Designing a nanobody against the toxin CcdB

CcdB is a bacterial toxin that poisons DNA gyrase. The site studied here combined nonpolar patches, an exposed stretch of loop backbone and several charged side chains. All structures and outcomes below were predicted, and none rested on a binding measurement.

Target sequence: MARFDVYRNEHAASSKRFPYLLSVQSELLEDLRTCVVIPLGKAATVSGKPMEKLMPAVTLDGDTWVMYTPELAAVPVAILRKRVGNLQDQRHAILGAIDFLFSGI

Starting nanobody: QVQLVESGGGLVQPGGSLRLSCAASGFSLSDASNYWVRQAPGKGPEWLSHMSDFMGTIKYTDSVKGRFTISRDNAKNTLYLQMNSLKPDDTAVYYCVALDWEDDTYIYWGQGTQVTVSS

Predicted starting complex, target first:
Amino acid sequence: MARFDVYRNEHAASSKRFPYLLSVQSELLEDLRTCVVIPLGKAATVSGKPMEKLMPAVTLDGDTWVMYTPELAAVPVAILRKRVGNLQDQRHAILGAIDFLFSGI
Amino acid sequence: QVQLVESGGGLVQPGGSLRLSCAASGFSLSDASNYWVRQAPGKGPEWLSHMSDFMGTIKYTDSVKGRFTISRDNAKNTLYLQMNSLKPDDTAVYYCVALDWEDDTYIYWGQGTQVTVSS
């Protein structure tokens, strides 16, 4: 498991809304039984404050997905089985969204 | 149409308590992820707590953990934030935010309610 690995979401209750899970946990924490993920889904319509910095678009195998950064959650490592890619090359947008979630800047 | 309306803000002394309410119309909060967000003057928004539909969990930022409690009354379609042991640093506008997944994905913000914690 590497940071910014993307897994297929196999949790039936949410997999239609969030087909993919992006791992954002440091590789130094690989001994933990949980992993912090951000779900990826299709674009949302926002009625209120702009959210492009908080919820950036990312490209996975030529398809565009949106990070639902406010849905950040720790999941059991056991459910992260089907790796479909890695978004290390987009890490600046990903890390910027995480910083925005916690600091608003 | 769709609306989130916050209420229950006001002036309170340090150590006091307030309960904020967010009444939703046009969609069901039980079918959405629900959040409380605050913004102090000159600062960016701070996402305090959420009732996530993704993993069915409730989470809090460290600054409010143990003092604030998010809850929801599905019959009233209303989200609550119970705020205890209030501090001057809690002074902010508090917003209710919802991610609604019904047909398309929508993100709705309320107008905000002012909370002022001062002697």

Residues are numbered sequentially along each chain, without an antibody numbering scheme. Every mutation was in the nanobody, and each variant was compared with the baseline, the best design up to that point.

In the starting model, the nanobody's Ser33, Tyr35 and Ser52 hydrogen-bonded to target Glu71. Its CDR2 loop placed Phe54 against target Ser14, Phe18, Leu21, Val37, Pro39 and Ala73, while CDR3 paired backbone to backbone with target Thr45 and Ser47. Framework Trp47 lay on target Met51, Leu54, Pro70 and Leu101.

The variant p.Ser33Glu + p.Phe54Leu + p.Ile107Thr was far inferior by the score. No reliable pose emerged, so the causes could only be inferred. Glu33 put an acid where serine had bonded to the acidic target Glu71, and Leu54 removed an aromatic ring from a largely nonpolar pocket. In CDR3, Thr107 offered less hydrocarbon to target Ala44, Val46, Met51 and Met55.

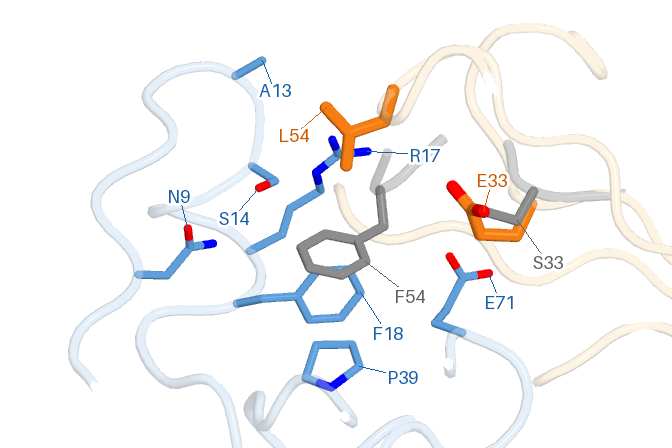
Mutations p.Phe54Leu and p.Ser33Glu overlaid on the baseline pose near target Phe18, Pro39 and Glu71, with old side chains gray, new ones orange and target residues blue. In every panel, a dashed line is a polar contact in that particular model; the description keeps to bonds found in a majority of the models.

With p.Tyr35Phe + p.Lys59Pro + p.Tyr108Arg, the design was again greatly inferior, and its placement was uncertain. Tyr35 in CDR1 gave up the hydroxyl that had bonded to target Glu71, and Tyr108 in CDR3 lost the ring that had rested on target Ser47. Lys59 had only grazed the target, but proline might have distorted CDR2. These effects could not be separated.

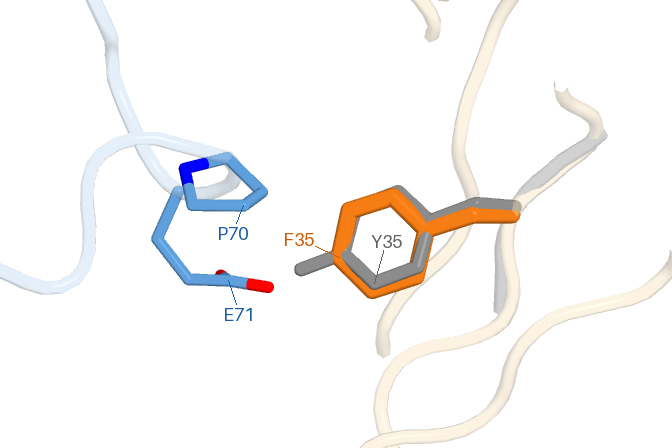
Mutation p.Tyr35Phe overlaid on the baseline pose beside target Pro70 and Glu71.

The score rated p.Phe54Ile + p.Ile107Val + p.Tyr108Lys far inferior. The complex could not be modelled with confidence. Ile54 and Val107 stayed nonpolar but were smaller than the residues they replaced, and Lys108 put a charge where a ring had met target Ser47. Hydrophobicity without the original shape may have been insufficient.

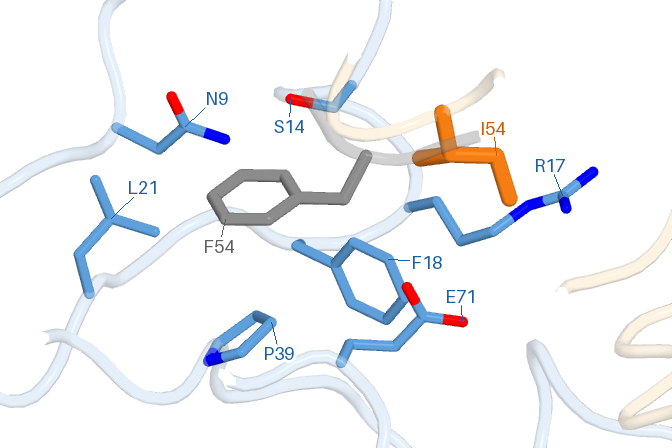
Mutation p.Phe54Ile near target Phe18, Leu21 and Pro39.

The CDR3 pair p.Trp101Phe + p.Ile107Arg was inferior by the score. No dependable pose was found. Phe101 kept an aromatic ring where tryptophan had lain on target Arg17 and Phe18. Arg107 was the more drastic change, bringing a long, positive side chain toward target Met51 and Met55.

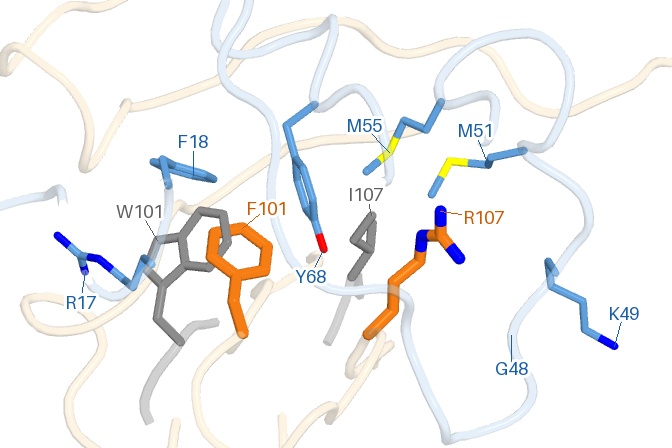
Mutations p.Ile107Arg and p.Trp101Phe with target Arg17, Phe18, Met51 and Met55.

On its own, p.Leu99Asn proved markedly inferior. This CDR3 leucine had packed against target Tyr68 and Glu71, and without it the model settled on no clear pose. Asparagine is similar in size but polar, which suggested that the position needed a nonpolar side chain.

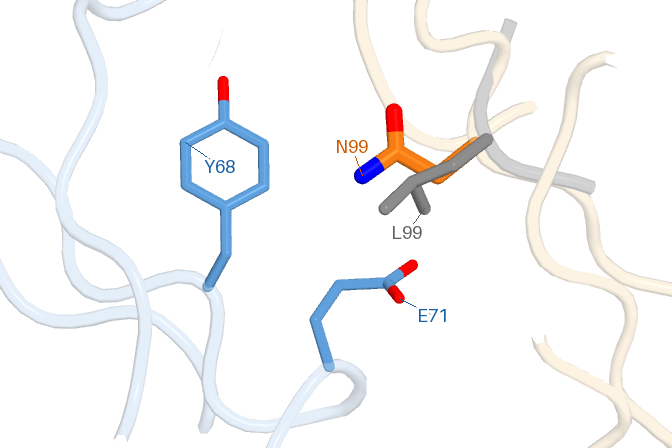
Mutation p.Leu99Asn beside target Tyr68 and Glu71.

The combination p.Ser33Val + p.Ser52Leu + p.Phe54Tyr was inferior by a wide margin. Its docking was unresolved. Both serines lost the hydroxyls that had bonded to target Glu71, while Tyr54 added one to the nonpolar pocket. Crowding or unsatisfied polar groups were plausible causes.

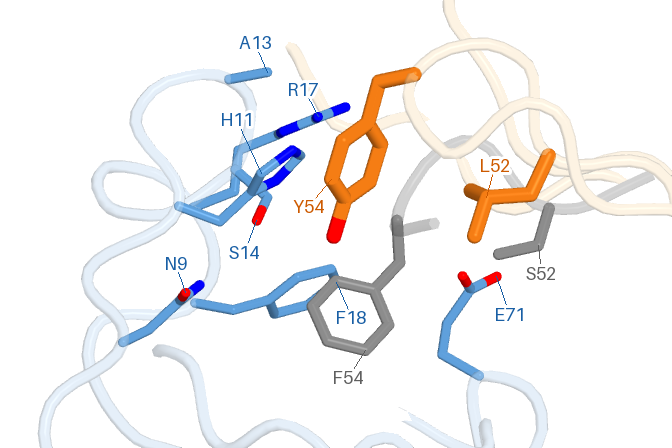
Mutations p.Phe54Tyr and p.Ser52Leu overlaid on the baseline pose near target Ser14, Phe18 and Glu71.

The single mutation p.Lys59Thr was level with the baseline by the score. Lysine had merely brushed target Leu72, Ala73 and Ala74, and threonine made no lasting contact, so little seemed to be at stake in this pose. The starting design remained the baseline.

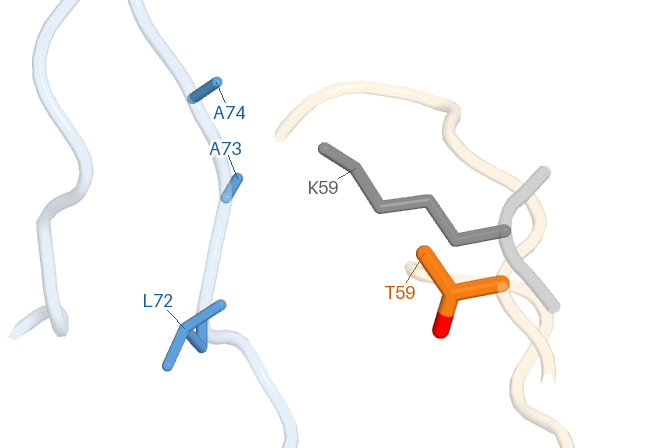
Mutation p.Lys59Thr near target Leu72, Ala73 and Ala74.

In CDR3, p.Thr105Pro was superior by the score. Threonine had packed on target Ala44 and Tyr68. Proline lay on target Lys42 and Ala44 and kept the backbone hydrogen bond to target Thr45. The nanobody's Asp104 gained a salt bridge to target Lys42, although its Leu99 left target Glu71. Proline restricts the backbone and may have held the loop in a suitable shape. This variant became the baseline.

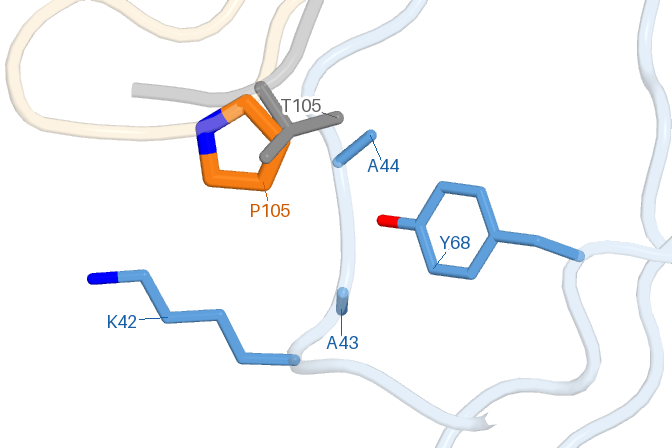
Mutation p.Thr105Pro with target Lys42, Ala44 and Tyr68.

Built on that design, p.Ser52Thr + p.Tyr106Pro + p.Ile107Leu was far inferior. It yielded no trustworthy pose. Thr52 added bulk next to target Glu71, Pro106 removed a ring that had packed on target Thr45, and Leu107 altered the branching against target Val46 and the methionines. A second consecutive proline might also have disturbed the backbone pairing.

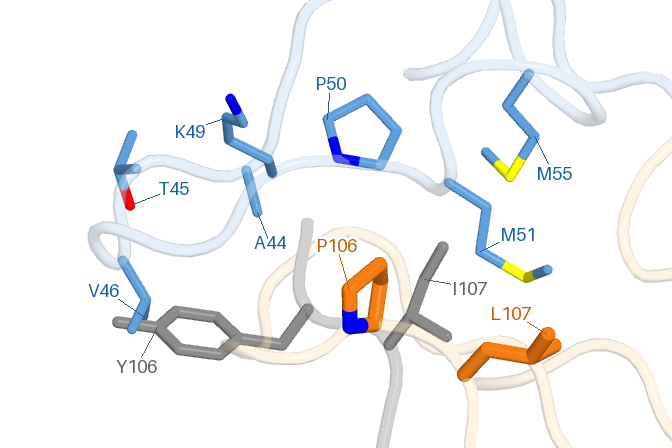
Mutations p.Ile107Leu and p.Tyr106Pro along target Ala44, Thr45 and Val46.

By the score, p.Asp53Leu + p.Trp101Phe was superior. Position 53 in CDR2 exchanged a salt bridge with target Arg17 for a backbone hydrogen bond to target Glu71. Phe101 retained target Arg17 and Phe18 but no longer reached Tyr68. The salt bridge was evidently dispensable, and the tolerance of Phe101 here cast suspicion on Arg107 in the earlier pair. Both mutations were carried forward, with neither credited alone.

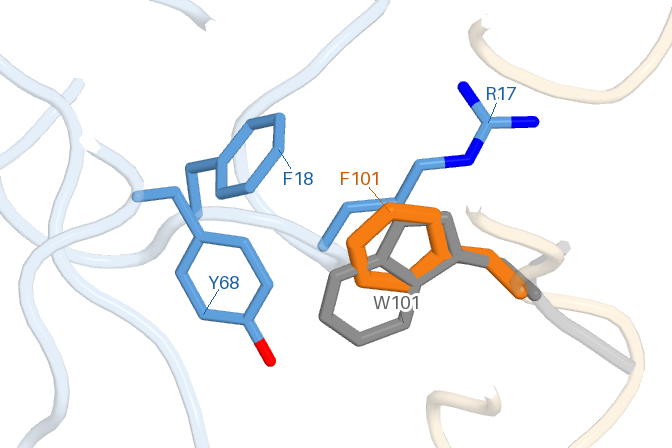
Mutation p.Trp101Phe against target Arg17, Phe18 and Tyr68.

Introduced alone, p.Ile107Glu was greatly inferior. Glutamate preserved the backbone bonds to target Thr45 and Ser47 and still touched Val46, but isoleucine's packing on target Ala44, Met51 and Met55 disappeared. Framework Pro45 and Trp47 picked up the methionines, and Trp47 left target Pro70. In this background, the shift apparently could not make up for the lost nonpolar side chain.

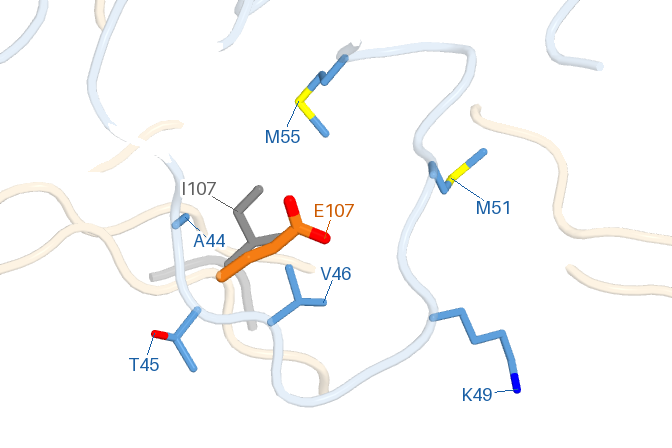
Mutation p.Ile107Glu near target Val46, Met51 and Met55.

The score placed p.Leu53Ala + p.Met55Gln + p.Tyr106Trp far below the baseline. In CDR2, Ala53 lost the backbone bond to target Glu71, and Gln55 kept target Ala73 but not Val75. The nanobody's His50 and Phe54 also lost hydrogen bonds, to target Pro70 and Glu71 respectively. Trp106 added a contact with target Ser47, which seemingly did not offset the loosening of CDR2.

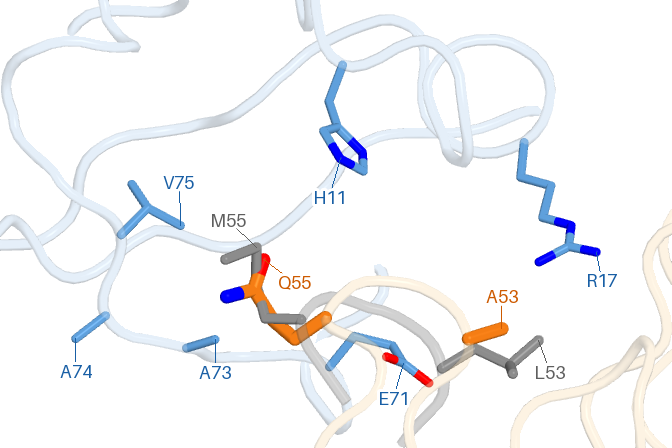
Mutations p.Met55Gln and p.Leu53Ala with target Arg17, Glu71, Ala73 and Val75.

The variant p.Tyr35Phe + p.Ser52Gly + p.Leu99Ile came out superior. Positions 35 and 52 both gave up hydrogen bonds to target Glu71. However, Phe35 packed on target Met51 as well as Pro70, and Ile99 reached target Met55 as well as Tyr68. The nanobody's His50 now lay against target Glu71, and its Ile107 withdrew from target Met55. Better nonpolar packing may have outweighed the lost bonds, and all three mutations entered the baseline.

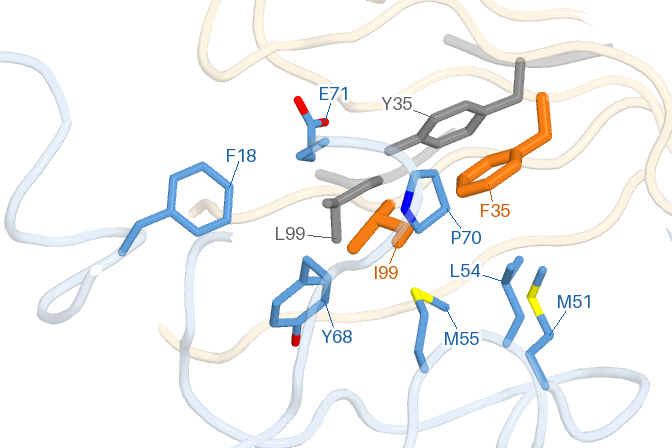
Mutations p.Tyr35Phe and p.Leu99Ile among target Met51, Met55, Tyr68 and Pro70.

For p.Phe35Leu + p.Gly52Lys + p.Leu53Met, the score was far inferior. No convincing complex was predicted. Leu35 removed the ring from target Met51 and Pro70, and Met53 replaced a leucine that by now packed on target Arg17. Lys52 might have complemented target Glu71 in charge, but every variant with a residue larger than serine here had fared badly, hinting at limited room.

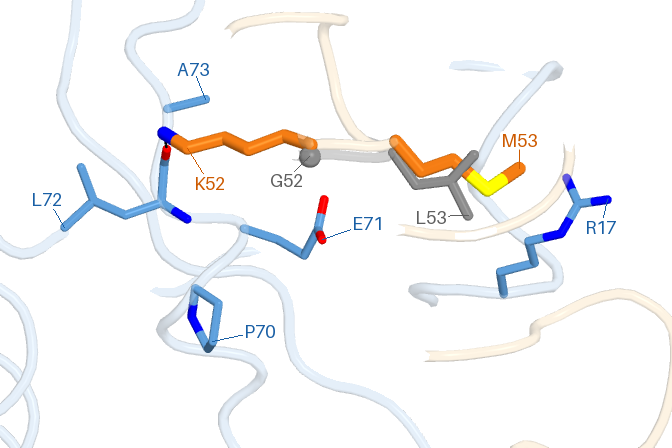
Mutations p.Leu53Met and p.Gly52Lys near target Arg17, Pro70 and Glu71.

The set p.Asn34Leu + p.Asp103Glu + p.Ile107Glu was superior by the score. Neither position 34 in CDR1 nor position 103 in CDR3 touched the target steadily, before or after. Glu107 gave up target Ala44, Met51 and the backbone bonds to Ser47, but kept the pairing with Thr45 and hydrogen-bonded to the backbone of Gly48. The nanobody's Phe35 extended to target Met55, and its Tyr106 to target Val46.

The same glutamate had been costly on its own. Phe35 and Ile99 now covered the target methionines, perhaps freeing position 107 for a polar role, although Leu34 and Glu103 could have acted indirectly. The contacts did not settle the matter. This variant became the baseline.

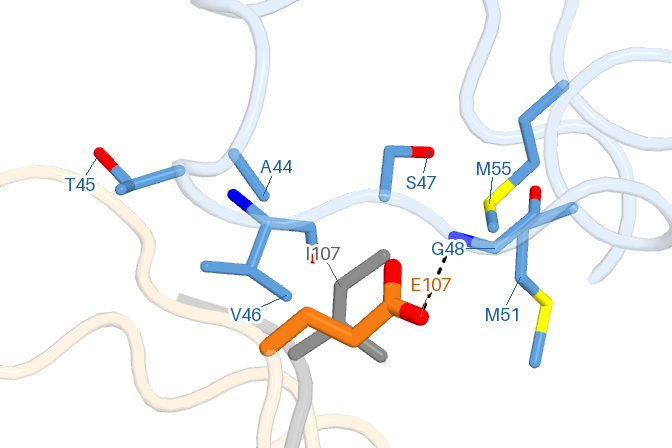
Mutation p.Ile107Glu with target Thr45, Val46, Ser47 and Gly48.

The mutations p.Thr57Ala + p.Lys59Met + p.Ile99Ser gave a greatly inferior design. Its pose was indeterminate. Thr57 in CDR2 had hardly touched the target, but Lys59 had come to hydrogen-bond to the backbone of target Pro70 and Leu72, which a methionine side chain could not reproduce. Ser99 replaced the isoleucine lying on target Met55 with a polar residue, echoing the earlier asparagine.

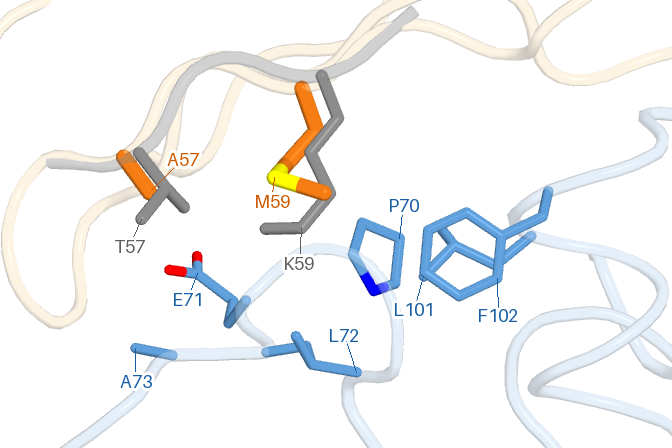
Mutations p.Lys59Met and p.Thr57Ala near target Pro70, Leu72 and Leu101.

Against the same baseline, p.Phe35Tyr + p.Tyr106Leu + p.Glu107Arg was far inferior by the score. Tyr35 lost target Met51 without regaining its bond to Glu71, and Leu106 lost target Val46. Arg107 kept the backbone pairing with target Thr45 but lost Ser47 and the bond to Gly48. New framework contacts with target Lys49 apparently did not compensate.

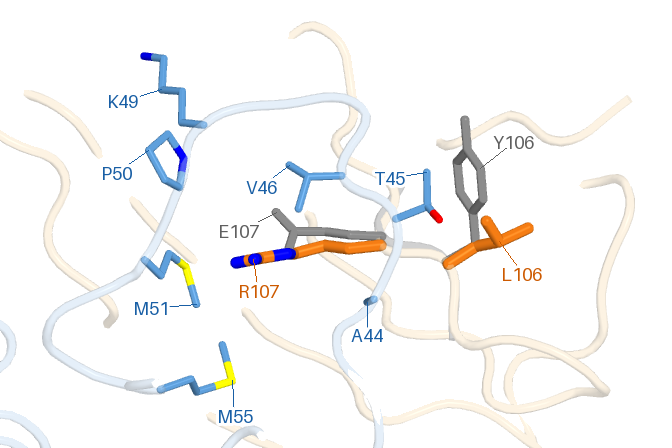
Mutations p.Glu107Arg and p.Tyr106Leu with target Thr45, Val46 and Lys49.

The variant p.Phe35Val + p.Phe54Arg + p.Pro105Trp was likewise inferior by a large margin. The model could not place it reliably. Val35 offered less surface to target Met51, Met55 and Pro70, Arg54 brought charge into the nonpolar pocket, and Trp105 replaced the compact proline beside target Lys42 and Ala44. Any of these could have been responsible.

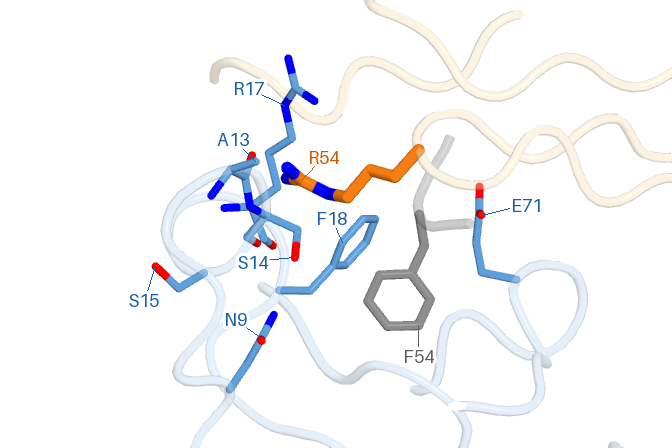
Mutation p.Phe54Arg overlaid on the baseline pose near target Ser14, Arg17 and Phe18.

The best design overall carried p.Asn34Leu + p.Tyr35Phe + p.Ser52Gly + p.Asp53Leu + p.Leu99Ile + p.Trp101Phe + p.Asp103Glu + p.Thr105Pro + p.Ile107Glu. It was far superior to the start by the score, and its interface was predicted with confidence.

Final nanobody: QVQLVESGGGLVQPGGSLRLSCAASGFSLSDASLFWVRQAPGKGPEWLSHMGLFMGTIKYTDSVKGRFTISRDNAKNTLYLQMNSLKPDDTAVYYCVAIDFEEDPYEYWGQGTQVTVSS

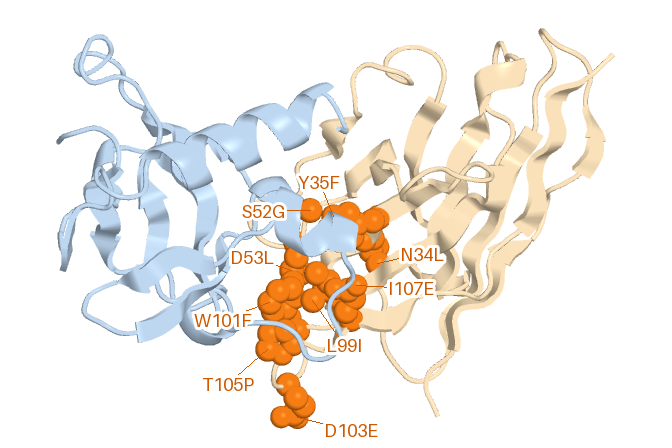
The final complex, with the target pale blue, the nanobody pale orange and side chains that differ from the start shown as orange spheres.

Taken together, the predictions favored nonpolar cover for this target's hydrophobic patches. The nanobody's Phe54 filled the pocket around target Phe18, Leu21, Val37 and Pro39, and every variant replacing it was inferior, though none changed it alone. Phe35 and Ile99 covered the patch formed by target Met51, Met55 and Pro70, while framework Trp47 lay on target Leu54, Phe100 and Leu101. Leu53 and Phe101 packed against target Arg17, and the nanobody's Met55 against target Ala73 and Val75.

The favored polar contacts were Ser33 with target Glu71, Asp31 with target Arg17, Asp104 with target Lys42, and His50 and Lys59 with the target backbone around Pro70. In CDR3, Pro105, Tyr106 and Glu107 followed the target loop and maintained the backbone pairing with Thr45.

The predictions argued against a polar residue at nanobody position 99 and, less directly, against bulk at 52, side chains smaller than phenylalanine at 35 and arginine at 107. They favored glutamate at 107 only in a design where other nonpolar side chains already covered the target's methionines.